# Designing a minibinder for a small CPxCG-related zinc finger protein

The target is a small CPxCG-related zinc finger protein from Desulfobulbales.

Target sequence: MKQMKCPDCGAQSFYVKDPDDRFTISEFSLEGGALEYTGEEPEDERIEVLDESEIFCDRCAWHDRLRAIKPTK

Starting binder: SMSLSAYRYYAEMFRDMLDLLEREGSLSEPAIFFYRRHRNYISDNGDGDIADLLSRLDSALESGDYNAIRSALEEIISKLEAKLQ

Backbone model:
């Protein structure tokens, strides 16, 4: 069973990046087993996170598709 | 220590920060926040004196001194890109 955490450092906080501006991000947590946005952005400014979205570890340089760390049944 | 792909990722981050600084005259809050998110990982896992260079950048950001920020970024980029040669 896959754990919903960074495989390199174990962090459960991640972000997605705006394709046009690397410094525009939406931060989220997988700690509770479901995606929870944790940034200060208004809801209408949040970048959508899908299974195929590239997500980035909040603490180290790890990144991959969200589906890479989602559990499978 | 960091992989070569990690050195590339962070070298690109700092180069984007330098480009923003030179273009706008200052770093935006999002750019500073992005840097601070990764700062300790880079310090703990980078080679050589990267930790000292990051401390210089932190001090420069606190002071808001354009020349100090630019100088620190240039040295950090040089250090990280040296690992990619």
């Amino acid at each position: 069973m896959k754990q919903m955490k960074c495989p390199d450092c174990g962090a459960q906080s991640f972000y997605v990046k705006d394709p046009d501006d690397r410094f525009t991000i939406s931060e989220f947590s997988l700690e509770g087993g479901a995606l929870e946005y944790t940034g200060e952005e208004p809801e209408d400014e949040r970048i959508e996170v899908l299974d195929e979205s590239e997500i980035f570890c909040d603490r180290c340089a790890w990144h991959d598709r969200l589906r890479a760390i989602k559990p499978t049944k | 220590s960091m992989s070569l792909s990690a050195y590339r990722y962070y070298a690109e981050m700092f180069r984007d920060m330098l480009d923003l600084l030179e273009r706008e005259g200052s770093l935006s809050e999002p750019a500073i926040f992005f840097y601070r998110r990764h700062r300790n990982y880079i310090s703990d896992n980078g080679d050589g004196d990267i930790a000292d260079l990051l401390s210089r950048l932190d001090s420069a950001l606190e002071s808001g001194d354009y020349n100090a920020i630019r100088s620190a970024l240039e040295e950090i980029i040089s250090k990280l890109e040296a690992k990619l040669q």

Nothing here has been measured in a laboratory: all structures and effects on binding are computed predictions.

## L20N and H38Y

Problem: What happens when the binder takes L20N in helix 1 and H38Y in helix 2?

Solution: The variant ranks far lower than the start, which remains the working design. Originally, L20 rests against target F23, while H38 touches and hydrogen-bonds to target Y15. No reliable complex emerges after the change. Lost hydrophobic contact or crowding by tyrosine could be responsible.

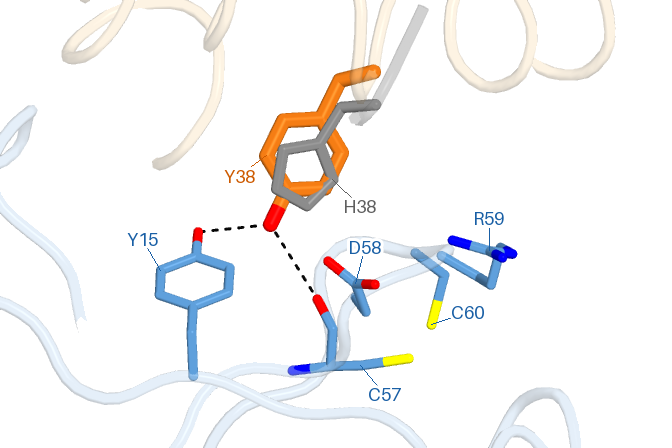
H38Y, with the old side chain gray, the new one orange, and target Y15, C57, D58, R59 and C60 blue. These views use one predicted model apiece and draw its polar contacts as dashes; the text follows the consensus of the predictions, so the two can differ.

## Y9E and L20E

Problem: How does helix 1 fare with two added glutamates, Y9E and L20E?

Solution: Computed binding goes down, and both are dropped. E9 touches and hydrogen-bonds to target H63, but gives up tyrosine's hydrogen bond to target Y15 and its packing against target F56 and A61. E20 only grazes target F23, and binder Y10 and Y41 also lose contacts. Charged groups probably cover these nonpolar surfaces poorly.

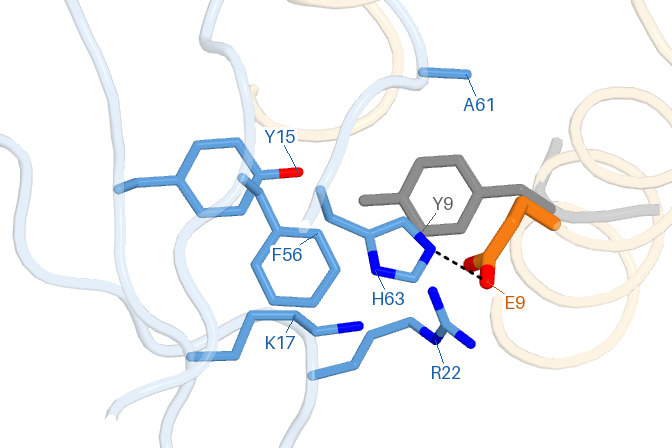
Y9E among target Y15, F56, A61 and H63.

## S5E

Problem: Does the negative charge of S5E in helix 1 matter?

Solution: The rank is about the same, so the working design keeps serine. Neither side chain makes lasting contact with the target.

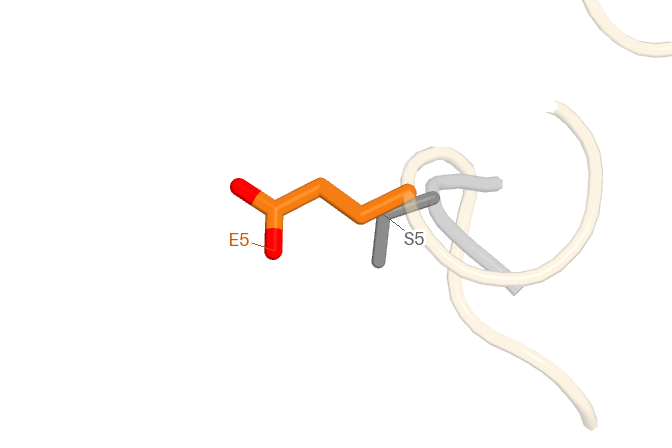
S5E, with no target residue near enough to draw.

## P30N and R56D

Problem: What follows from P30N in helix 2 and R56D in helix 3?

Solution: This variant scores level with the working design and is set aside. Asparagine leans on target F23 as proline does, and binder position 56 has no stable contact with either charge.

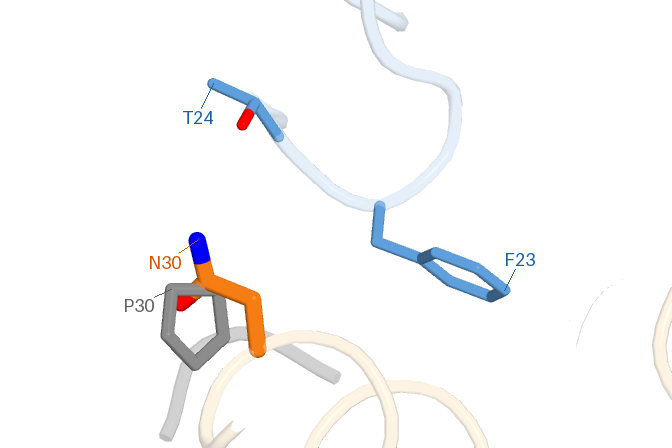
P30N beside target F23 and T24.

## F34W

Problem: What does a larger ring, F34W, do in helix 2?

Solution: The variant is predicted to bind better and becomes the working design. F34 lies against target Y15, F23 and I25; W34 keeps only the F23 packing but hydrogen-bonds to Y15. Binder Y9 now reaches target H63 and binder M13 meets target F23, while binder Y10 loses its bond to the target C60 backbone. The gain may reflect this wider adjustment.

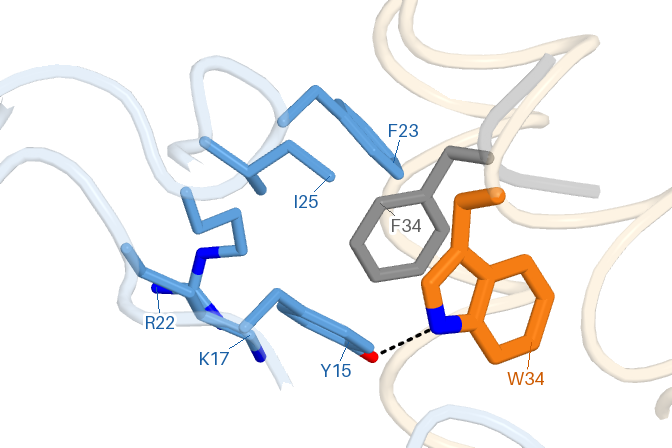
F34W with target Y15, F23 and I25.

## S28T

Problem: Does S28T, which adds a methyl group in a binder loop, alter the prediction?

Solution: Computed binding holds steady, and S28 stays. Neither serine nor threonine engages the target consistently.

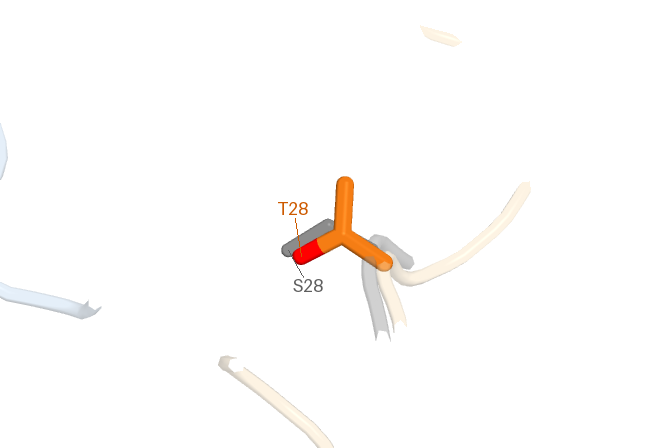
S28T, with no target residue in drawing range.

## S26E and S71D

Problem: What is the effect of S26E in a loop and S71D in helix 4?

Solution: The pair ranks alongside the working design and is not kept. Neither site has a persistent target partner, before or after.

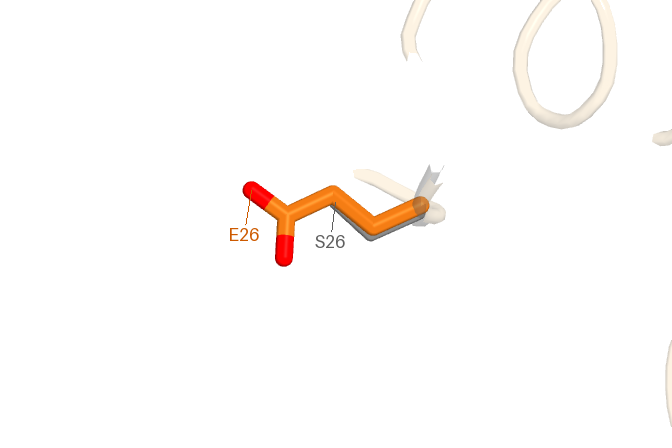
S26E, without any target residue close enough to show.

## Y10K

Problem: How does Y10K, trading a ring for a positive charge in helix 1, compare?

Solution: It scores far below the working design and is discarded. Y10 sits against target A61 and hydrogen-bonds to its backbone. The lysine variant cannot be placed reliably, but a charged side chain plausibly makes a poor partner for that small nonpolar residue.

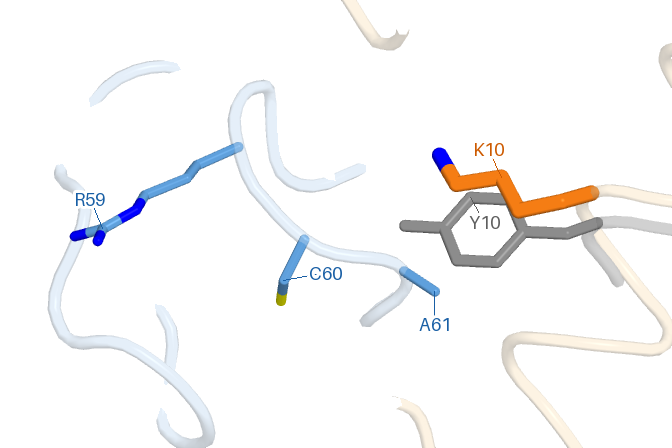
Y10K near target R59, C60 and A61.

## Y10L and Y41D

Problem: What if two tyrosines go, through Y10L in helix 1 and Y41D in helix 2?

Solution: Predicted binding is essentially unchanged, and the working design retains both tyrosines. L10 loses the backbone hydrogen bond but still covers target A61. D41 keeps contact with target C60 and adds target R59. Binder S5 gains a hydrogen bond to target H63, and binder H38 settles against target Y15. Nonpolar packing may suffice at position 10, though these gains could mask a cost.

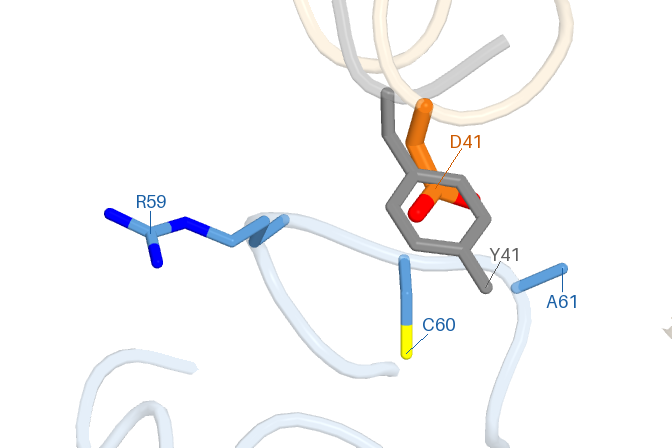
Y41D alongside target R59, C60 and A61.

## M13F and R37A

Problem: Where do M13F in helix 1 and R37A in helix 2 leave the binder?

Solution: Computed binding goes down sharply, so neither is kept. M13 touches target F23, while R37 lies against target Y15 and forms salt bridges with target E27 and D58. The variant yields no dependable complex. Losing the bridges is a likely cause, but the bulkier F13 may contribute.

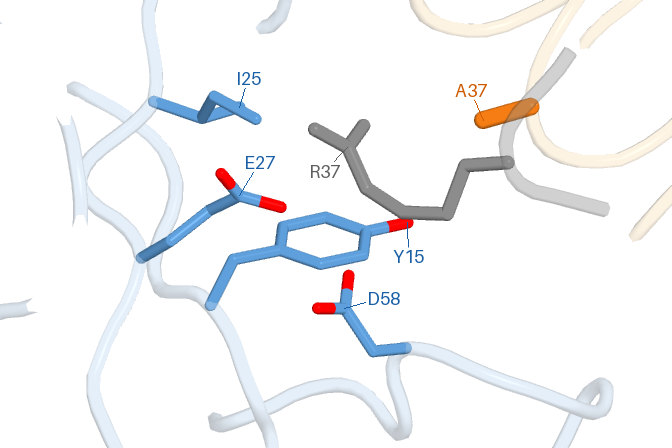
R37A with target Y15, I25, E27 and D58.

## Y9F and F33N

Problem: How do Y9F in helix 1 and F33N in helix 2 fare together?

Solution: They rank higher, and both enter the working design. F9 lacks the hydroxyl that bonds to target Y15, yet still packs against target F56, A61 and H63, suggesting that the ring matters more. Binder position 33 has no regular contact in either form. The contacts do not explain the gain, and neither replacement can be credited alone.

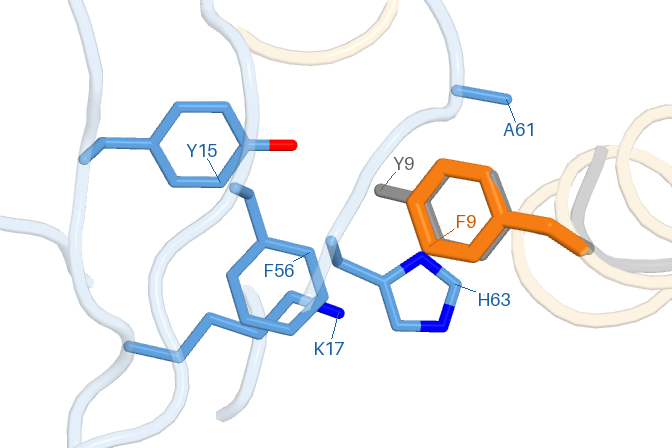
Y9F amid target Y15, F56, A61 and H63.

## F9I and D16E

Problem: What comes of F9I and D16E, both in helix 1?

Solution: The variant is predicted to bind worse and is left behind. In place of the ring's broad packing, I9 merely brushes target K17 and F56. E16 preserves the salt bridge to target R22 and contact with target F23. Other contacts shift, and binder W34 loses its bond to target Y15. The missing ring seems the likelier cause, although it is not isolated.

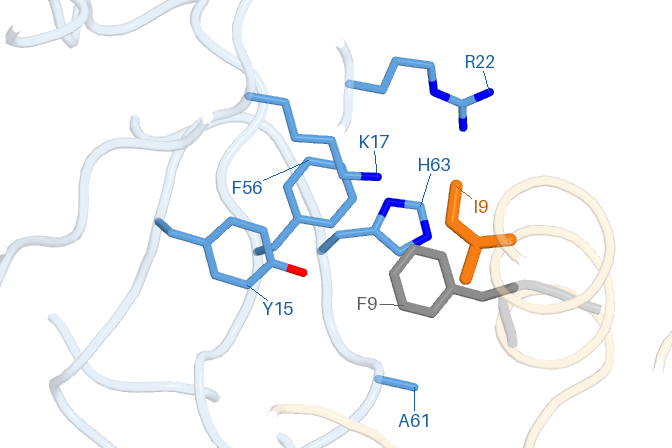
F9I with target K17, F56, A61 and H63.

## A31G and Y41W

Problem: How does helix 2 respond to A31G and Y41W, shrinking one residue and enlarging another?

Solution: The pair ranks lower, leaving the working design as it is. Without alanine's methyl group, G31 scarcely reaches target F23, whereas W41 meets target R59 and C60 just as Y41 does. Lost packing or glycine's tendency to loosen helices could explain this, though tryptophan may share the blame.

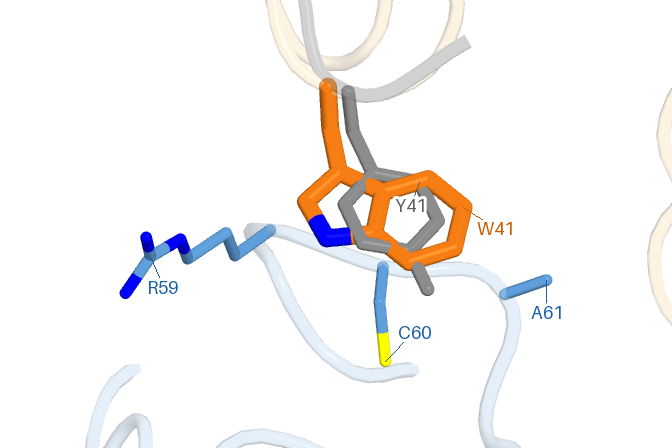
Y41W next to target R59, C60 and A61.

## A31N

Problem: What about a larger, polar residue at the same helix 2 site, A31N?

Solution: It scores far below the working design, so alanine stays. N31 still touches target F23, but binder M13, P30 and W34 all lose contact with that ring. Asparagine appears to disrupt a snug fit that alanine allows.

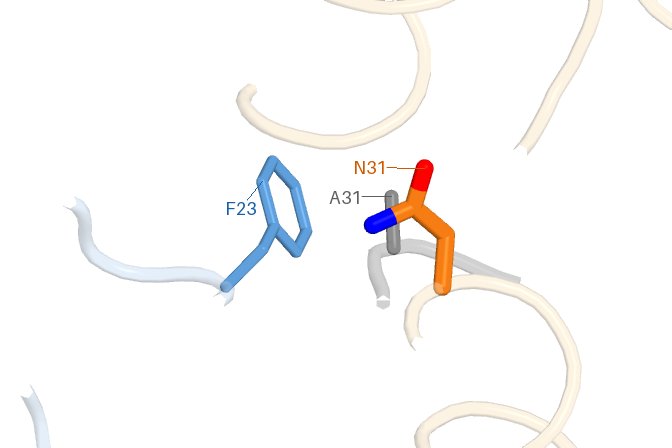
A31N beside target F23.

## W34M and D52N

Problem: What results from W34M in helix 2 with D52N in helix 3?

Solution: Computed binding goes up, and both are carried forward. M34 exchanges the hydrogen bond to target Y15 for packing against it and still touches target F23, which binder M13 no longer does. Binder position 52 makes no sustained contact either way. Flexible methionine may fit the two rings more comfortably, but its effect cannot be separated from D52N.

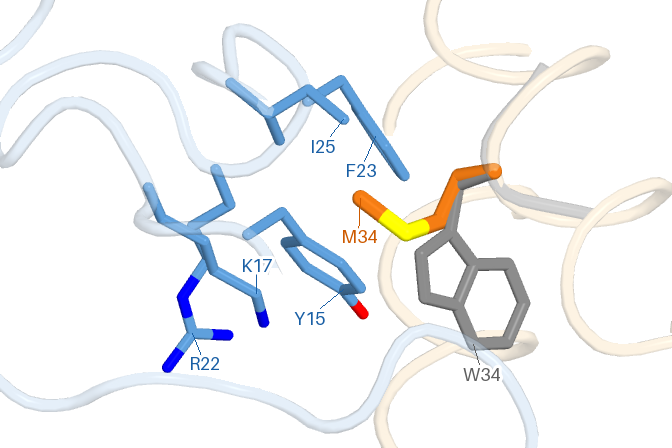
W34M among target Y15, F23 and I25.

## P30N and L84I

Problem: How does P30N in helix 2 behave when paired with L84I in helix 4?

Solution: The rank hardly moves, and neither is adopted. N30 maintains contact with target F23 and adds a hydrogen bond to target T24, with no evident benefit. Neither residue at binder position 84 holds on to the target.

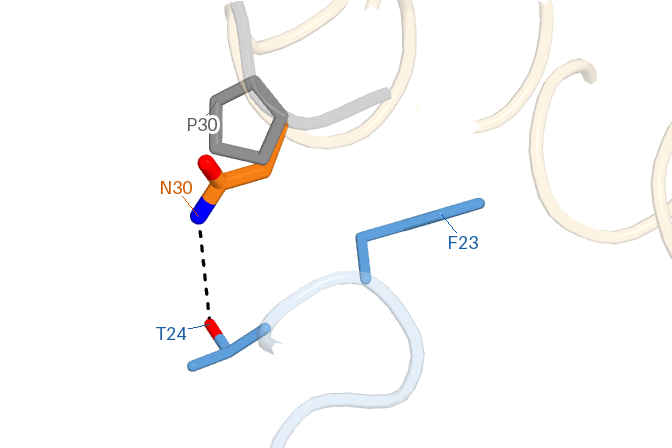
P30N with target F23 and T24.

## What the target wants from a binder

The best design carries Y9F, F33N, F34M and D52N relative to the start. It ranks far higher than that sequence, and its interface is predicted with confidence.

Final binder: SMSLSAYRFYAEMFRDMLDLLEREGSLSEPAINMYRRHRNYISDNGDGDIANLLSRLDSALESGDYNAIRSALEEIISKLEAKLQ

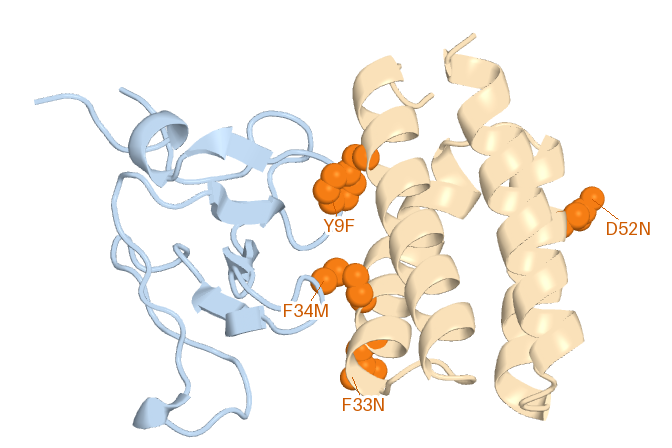
The final complex, with the target pale blue, the binder pale orange and side chains that differ from the start as orange spheres.

The predictions favor a largely nonpolar cradle for target F23, built from binder M17, L20, P30, A31 and M34. Alanine suits position 31, while position 30 also accepts asparagine. At position 34, tryptophan ranks above phenylalanine, and methionine, accompanied by D52N, higher still.

They also favor an aromatic ring at binder position 9 against target F56, A61 and H63, and tyrosine or perhaps leucine at position 10 over target A61. Among polar contacts, the best model pairs binder D16 with target R22, binder R37 with target E27 and D58, and binder H38 with target Y15. Binder position 41 reaches target R59 and C60 with quite different side chains.

The clearest replacements to avoid are Y10K and A31N. Paired replacements also argue, less directly, against polar residues at binder position 20, removing the ring at 9, A31G, R37A and H38Y. Preserving close packing appears to count for more in these predictions than adding hydrogen bonds.